Engineer: The target is small ribosomal subunit protein bS6 from Thermaceae: MPQYDLNVILSPNLDPAQIALEKDQIQAALERYKASVKHLDEWGSRRLAYPIEKDREGYFLMYTVEMEKEAANPLEKELLLRDNVRRVMIVRERQEAKVSKRSQAQRV

The starting nanobody, numbered sequentially like the target, is: QVQLQESGGGLVQAGGSLRLSCKASGIILSLLHTTWYRQAPGKERELVALITPDGFTDTVDSVKGRFTISRDNVQNTVYLEMNNLKPEDTAVYYCNAYNMSTGEDYWGQGTQVTVSS

A model of the two together, with the target as the first chain:
């Protein structure tokens, strides 16, 4: 099953409990589309390259998931329906072999 | 030949209600992910609501509690019931159907909804 980078940018104005709720909702959506999380790199608050909704920052969640390619479309749609989700980007990884030092987080 | 046809749009006063329909031919909507989008003049197209083959539904926060998406499998039709309409709901509403088994994507032509104050 192919691997994808699933990059989610949340509102910068969330407290830890709200962030946990959004992560639970993302997990529920992933399970609906039979996507499994291989890794989550929680980057936290970062400056945006351009403003989103007048915000100059976002809260970054960088998932690596396994799923069918056709799941990406409905997964993205479901995540974007949430007000606190500002951006979703899904990019296929070229390699499936495990590499602990690979720079997967370099994707933008 | 696959077609999606939206209907049920029109002019309505604020606080009013409309029900949009997306009737399909050549495909079976109960096997597809169906999404309503809308696009106001000069704005980007935005997601409004979705319904999955197994009946999961969701709506964008700005319309939650006012809009309901549903499907009639006998009629092969997806509905968007819109209540308590506001001028900001004014847009062309589009139906999209996505086949998760094939990756095929289908669009209707749209129906205009105009909400006057």
């Amino acid at each position: 099953m192919p691997q994808y980078d699933l990059n989610v940018i949340l509102s910068p104005n969330l407290d830890p409990a709200q962030i946990a709720l959004e992560k639970d909702q993302i997990q529920a959506a992933l399970e609906r589309y039979k996507a499994s999380v291989k890794h989550l790199d929680e980057w936290g608050s970062r400056r945006l390259a351009y403003p989103i909704e007048k915000d100059r920052e976002g809260y970054f969640l960088m998932y690596t998931v396994e799923m069918e390619k056709e799941a990406a479309n409905p997964l993205e749609k479901e995540l974007l329906l949430r007000d606190n989700v500002r951006r979703v980007m899904i990019v296929r990884e070229r390699q499936e072999a495990k590499v602990s030092k690979r720079s997967q987080a370099q994707r933008v | 030949q696959v077609q999606l046809q939206e209907s049920g749009g029109g002019l309505v006063q604020a606080g009013g209600s409309l029900r949009l329909s997306c009737k399909a031919s050549g495909i079976i909507l109960s096997l597809l992910h169906t999404t309503w989008y809308r696009q106001a003049p000069g704005k980007e197209r935005e997601l409004v609501a979705l319904i999955t083959p197994d009946g999961f539904t969701d709506t964008v926060d700005s319309v939650k509690g006012r809009f309901t998406i549903s499907r009639d499998n006998v009629q092969n039709t997806v509905y968007l019931e819109m209540n308590n309409l506001k001028p900001e709901d004014t847009a062309v509403y589009y139906c999209n159907a996505y086949n998760m088994s094939t990756g095929e994507d289908y669009w209707g032509q749209g129906t205009q909804v105009t909400v006057s104050s």

How does it sit?

Analyst: The structures and binding outcomes here are all computed rather than measured. The binder covers a mostly helical patch. Its CDR3 residues Tyr98 and Met100 lie over the target's Glu70 to Pro74, while Asn96 hydrogen-bonds to target Lys77. His33 in CDR1 meets target Tyr33 and Pro74. CDR2 and the framework cover target Arg32 and much of the stretch from Lys77 to Asp83.

Engineer: What does M100K in CDR3 do?

Analyst: It is predicted to bind far worse. Met100 rests against target Tyr33, Glu70 and Ala71, whereas the lysine variant cannot be placed reliably. A charge may be unwelcome on that partly nonpolar surface, even with a glutamate nearby. The start remains the incumbent, our best design so far.

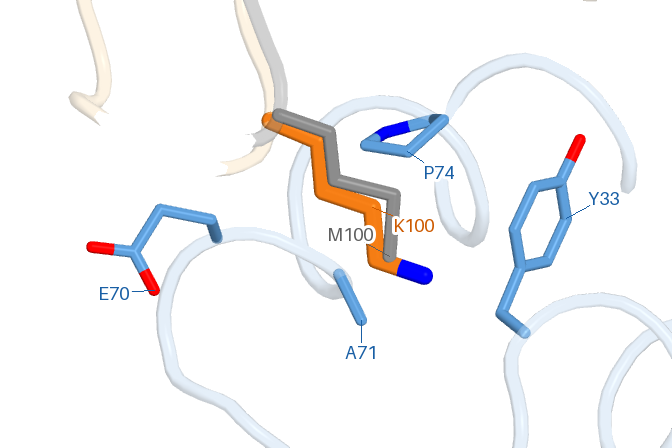
M100K on the incumbent's pose near target Tyr33, Glu70, Ala71 and Pro74, with the old side chain gray, the new one orange and target residues blue. These views use one predicted model apiece and draw its polar contacts as dashes; only those that persist from model to model count as bonds in the text.

Engineer: And D105E, in the same loop?

Analyst: That is expected to be a stronger binder and becomes the incumbent. Asp105 has no lasting target contact, but Glu105 forms a salt bridge with target Lys77. The extra methylene probably brings the charge within reach, outweighing the binder's lost Leu47 contact with target Leu80.

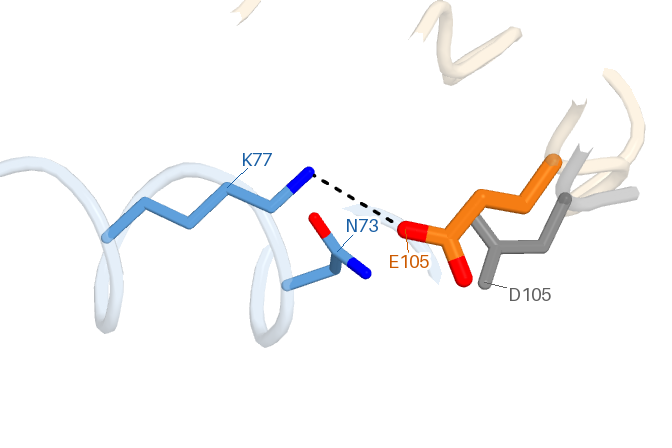
D105E near target Asn73 and Lys77.

Engineer: What about T59L in CDR2 with Y98L in CDR3?

Analyst: The pair is predicted to bind much worse, so the incumbent stays. Thr59 only grazes target Leu81, while Tyr98 hydrogen-bonds to the target's Glu70 backbone and leans on Asn73 and Pro74. Leucine cannot make that bond, but with no dependable pose and two edits, the cause is uncertain.

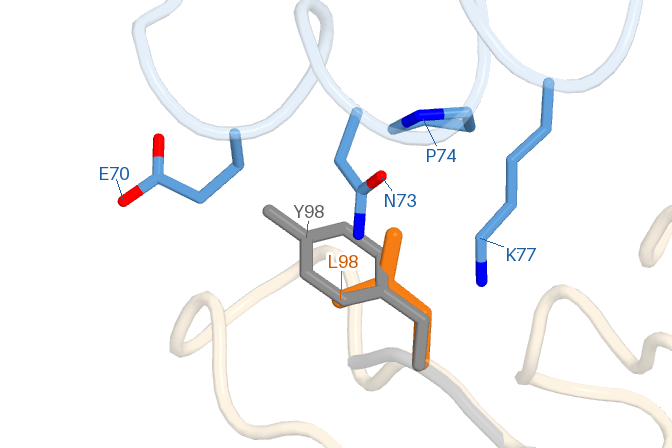
Y98L near target Glu70, Asn73, Pro74 and Lys77.

Engineer: How does D58W in CDR2 fare with E105N?

Analyst: This is expected to be a far weaker binder, and its placement is unresolved. Asparagine removes the charge that pairs with target Lys77, and tryptophan adds bulk where Asp58 meets target Leu81. Either could be responsible.

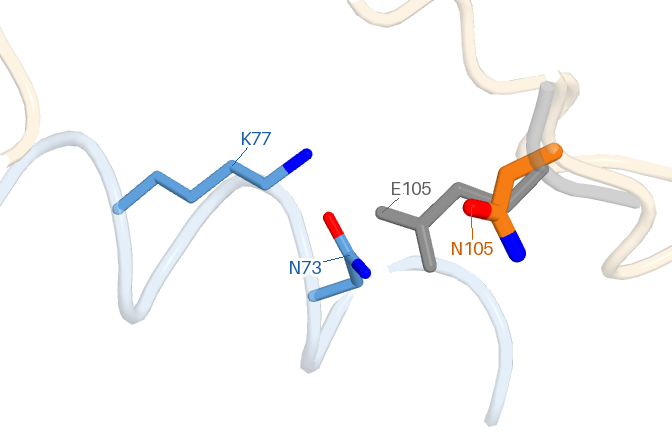
E105N on the incumbent's pose near target Asn73 and Lys77.

Engineer: The next step is Y98D. What happens?

Analyst: It is predicted to bind better and takes over as the incumbent. Asp98 gives up tyrosine's contacts with target Glu70 and Asn73, keeps Pro74, and adds a second salt bridge to Lys77, which plausibly explains the gain. Elsewhere, binder His33 gains a hydrogen bond to target Tyr33, Leu47 regains target Leu80, and Met100 shifts from target Glu70 to Pro74. The binder also loses Leu50's contact with Lys77 and Asp61's hydrogen bond to the target's Asp83 backbone.

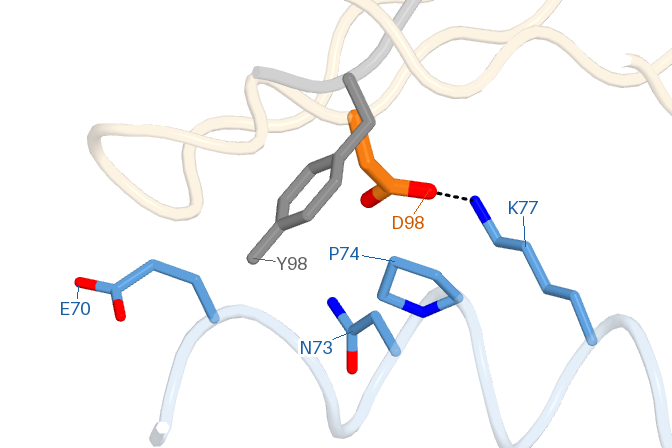
Y98D near target Glu70, Asn73, Pro74 and Lys77.

Engineer: And H33L in CDR1 together with M100L?

Analyst: They are predicted to bind far worse. Leu33 touches target Pro74 and Lys77 but loses histidine's hydrogen bond and contact with target Tyr33. Leu100 keeps Pro74 and picks up that tyrosine. These contacts don't clearly explain so large a drop.

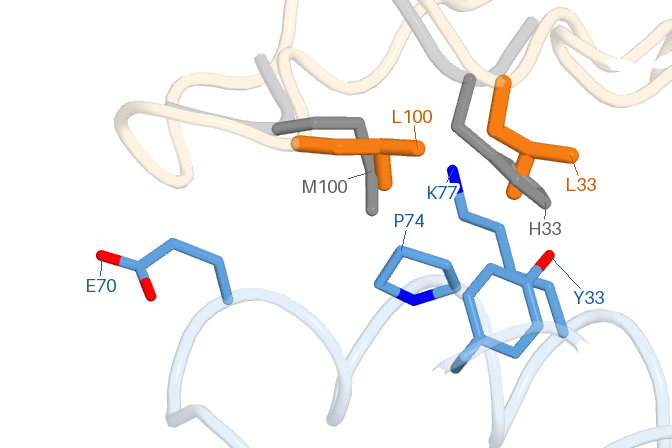
H33L and M100L near target Tyr33, Glu70, Pro74 and Lys77.

Engineer: What about H33T with L50K in CDR2?

Analyst: A much weaker binder is expected, with no trustworthy pose. Threonine replaces the ring that meets target Tyr33 and Pro74. Lysine replaces a leucine lying against target Glu78 and Leu81, and might be repelled by nearby Lys77, though neither edit is isolated.

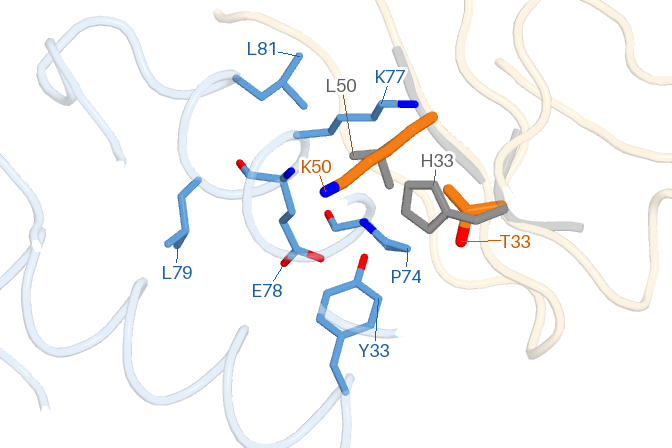
L50K and H33T on the incumbent's pose near target Tyr33, Pro74, Lys77, Glu78 and Leu81.

Engineer: How does T52I in CDR2 do?

Analyst: It is predicted to bind far worse. Thr52 just brushes target Arg32 and Tyr33. Isoleucine settles against Arg32, and binder Met100 gains target Ala71. The added contacts don't explain the loss, though the spot may favor something small and polar.

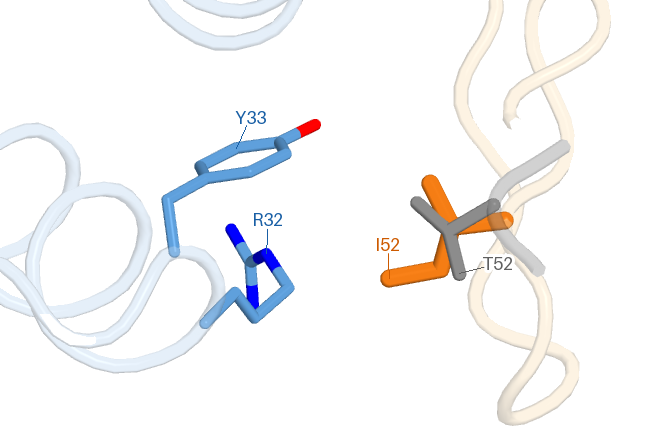
T52I near target Arg32 and Tyr33.

Engineer: And F56H, also in CDR2?

Analyst: That is expected to be a much weaker binder. Phe56 spans target Arg32 and Glu78, while histidine keeps only Arg32. The larger, less polar ring probably covers the hydrocarbon parts of both side chains better.

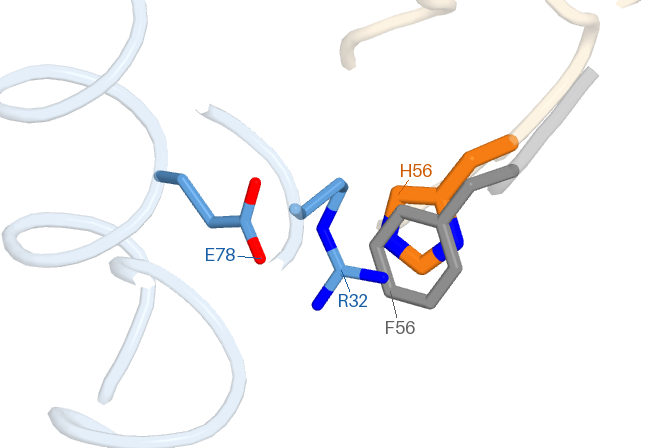
F56H near target Arg32 and Glu78.

Engineer: What does H33K do?

Analyst: The variant is predicted to bind far worse and finds no reliable position. In place of histidine's contacts with target Tyr33 and Pro74, it brings a long, positive side chain near target Lys77, so repulsion is plausible.

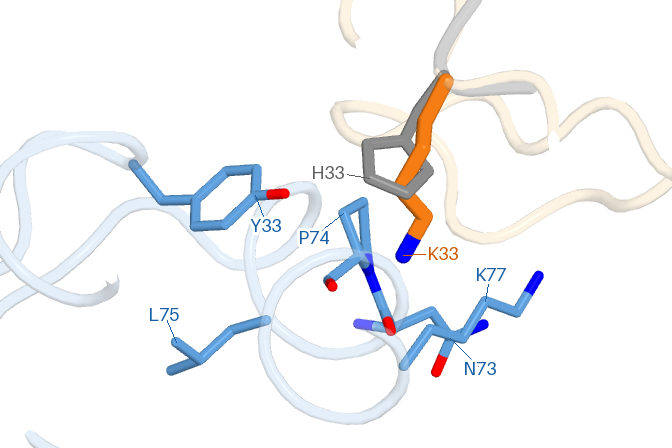
H33K on the incumbent's pose near target Tyr33, Asn73, Pro74 and Lys77.

Engineer: What about N96L in CDR3?

Analyst: It is expected to be a far weaker binder, with uncertain placement. Asn96 hydrogen-bonds to target Lys77. Leucine is similar in size but cannot accept that bond, which suggests the polar group matters.

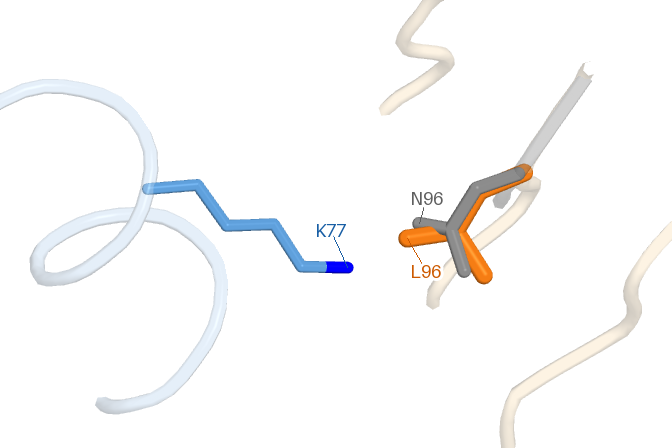
N96L on the incumbent's pose near target Lys77.

Engineer: And G103D, further along CDR3?

Analyst: This step is predicted to bind much worse, again without a dependable pose. Gly103 skims target Glu70. Aspartate could repel that glutamate or restrict a backbone shape that glycine allows.

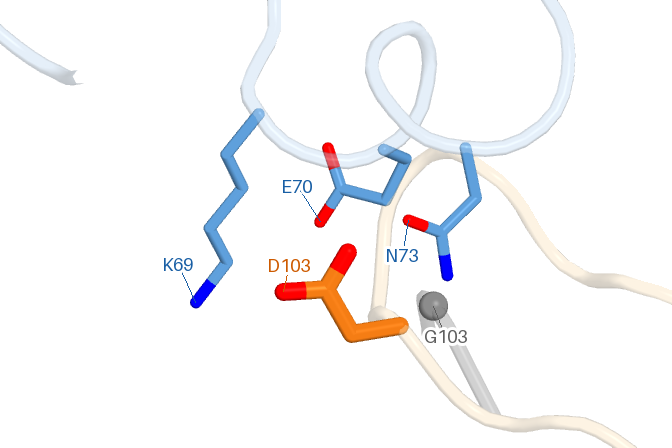
G103D on the incumbent's pose near target Lys69, Glu70 and Asn73.

Engineer: How does H33V fare with T57G in CDR2?

Analyst: The pair is expected to be a stronger binder and becomes the incumbent. Val33 keeps target Pro74 but gives up target Tyr33, and position 57 has no lasting contact before or after. Binder Leu50 regains target Lys77, while framework Val60 meets target Leu81 and Asp61 forms a backbone-to-backbone hydrogen bond with it. A compact valine or a more flexible CDR2 may let the binder sit closer, but neither edit can take the credit alone.

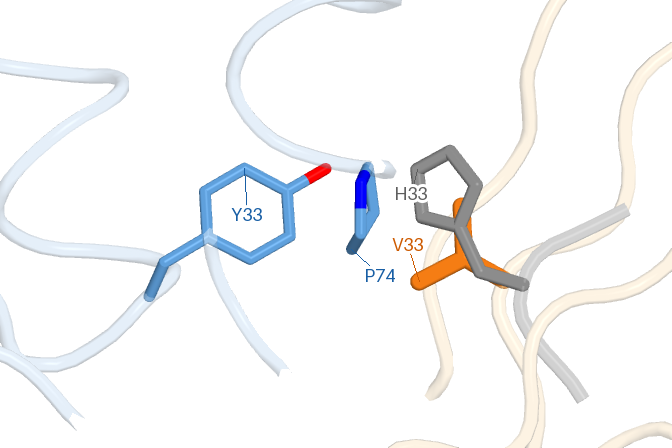
H33V near target Tyr33 and Pro74.

Engineer: What does T52I do on this incumbent?

Analyst: It is predicted to bind worse, though less drastically than before. Threonine lightly touches target Arg32, Tyr33 and Glu78, while isoleucine presses against the first two. In both backgrounds, more contact here fails to help.

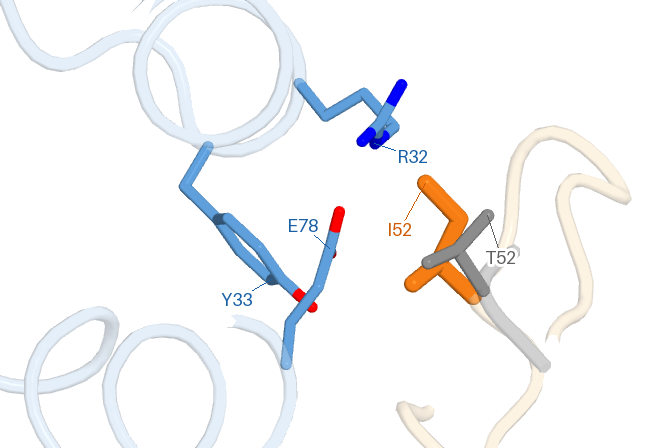
T52I near target Arg32, Tyr33 and Glu78.

Engineer: And D54N in CDR2?

Analyst: A far weaker binder is expected, with no settled pose. Asp54 only grazes target Arg32, but asparagine keeps its shape while removing its charge, so longer-range attraction to the arginine may matter.

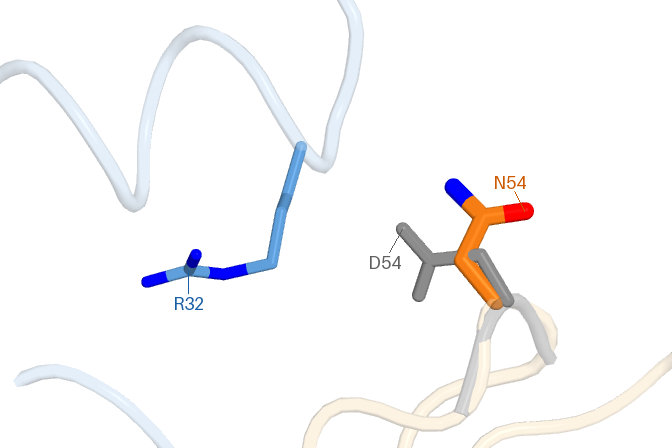
D54N on the incumbent's pose near target Arg32.

Engineer: What about V33R?

Analyst: It is predicted to bind far worse and cannot be placed with confidence. Valine's compact contact with target Pro74 gives way to a long, positive side chain. As with lysine here, crowding or repulsion from target Lys77 is a reasonable guess.

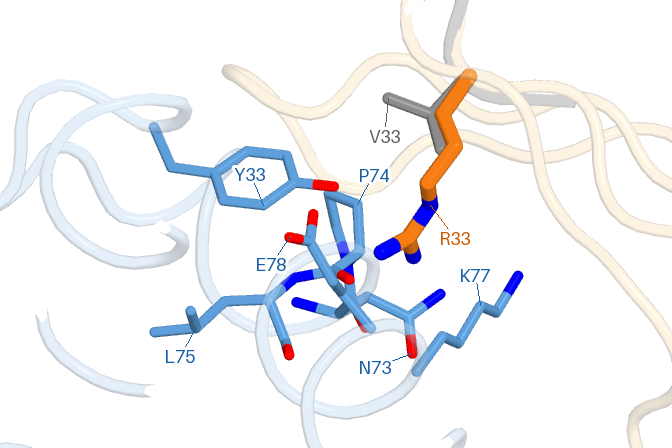
V33R on the incumbent's pose near target Tyr33, Pro74, Lys77 and Glu78.

Engineer: And L50Q with D98I?

Analyst: Together they are expected to give a much weaker binder, with no reliable pose. Glutamine puts a polar group where Leu50 lies against target Lys77, Glu78 and Leu81. Isoleucine cannot make Asp98's salt bridge to Lys77 or the hydrogen bond it now has with target Asn73. Either loss could explain the result.

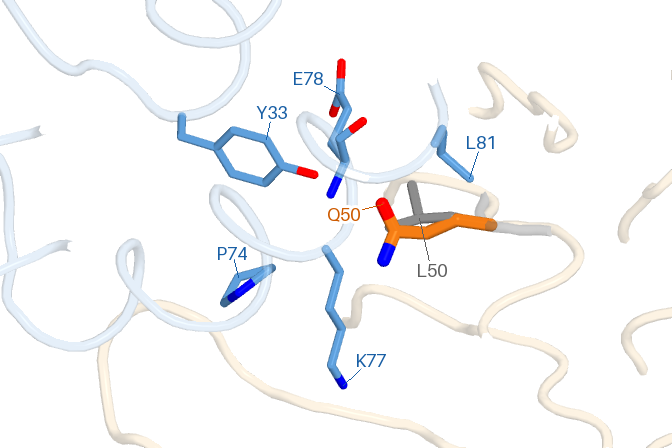
L50Q on the incumbent's pose near target Tyr33, Pro74, Lys77, Glu78 and Leu81.

Engineer: Which design comes out best?

Analyst: The one carrying D105E, Y98D, H33V and T57G, which is predicted to bind far better than the start and has a confidently modelled interface: QVQLQESGGGLVQAGGSLRLSCKASGIILSLLVTTWYRQAPGKERELVALITPDGFGDTVDSVKGRFTISRDNVQNTVYLEMNNLKPEDTAVYYCNADNMSTGEEYWGQGTQVTVSS

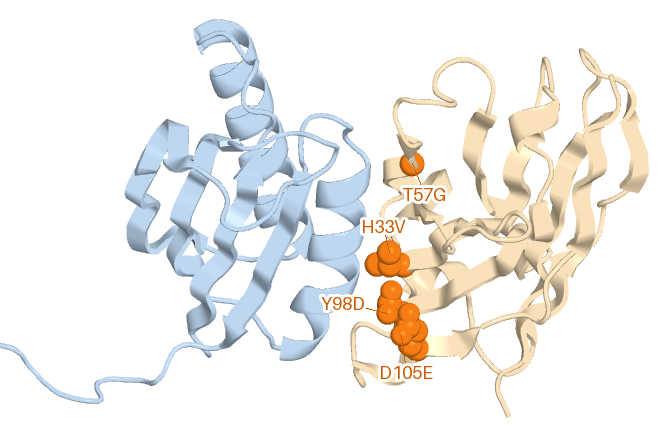
The final complex, with the target pale blue, the binder pale orange and side chains that differ from the start as orange spheres.

Engineer: So what does this target want from a binder?

Analyst: Above all, the predictions favor surrounding target Lys77 with binder Asp98 and Glu105 as salt-bridge partners and Asn96 as a hydrogen-bond acceptor. Around these they favor nonpolar side chains: Val33 and Met100 on target Pro74, Phe56 across target Arg32 and Glu78, and Leu47, Leu50 and Val60 around target Leu81, where binder Asp58 and Asp61 also make contact. Support for Val33 comes only alongside Gly57, and Leu50 is never changed alone.

At the edges, they favor keeping the binder's Thr52 small, Asp54 negative and Gly103 a glycine. They disfavor positive charge at binder positions 33 and 100, histidine at 56, and replacing Lys77's polar partners with hydrophobic side chains.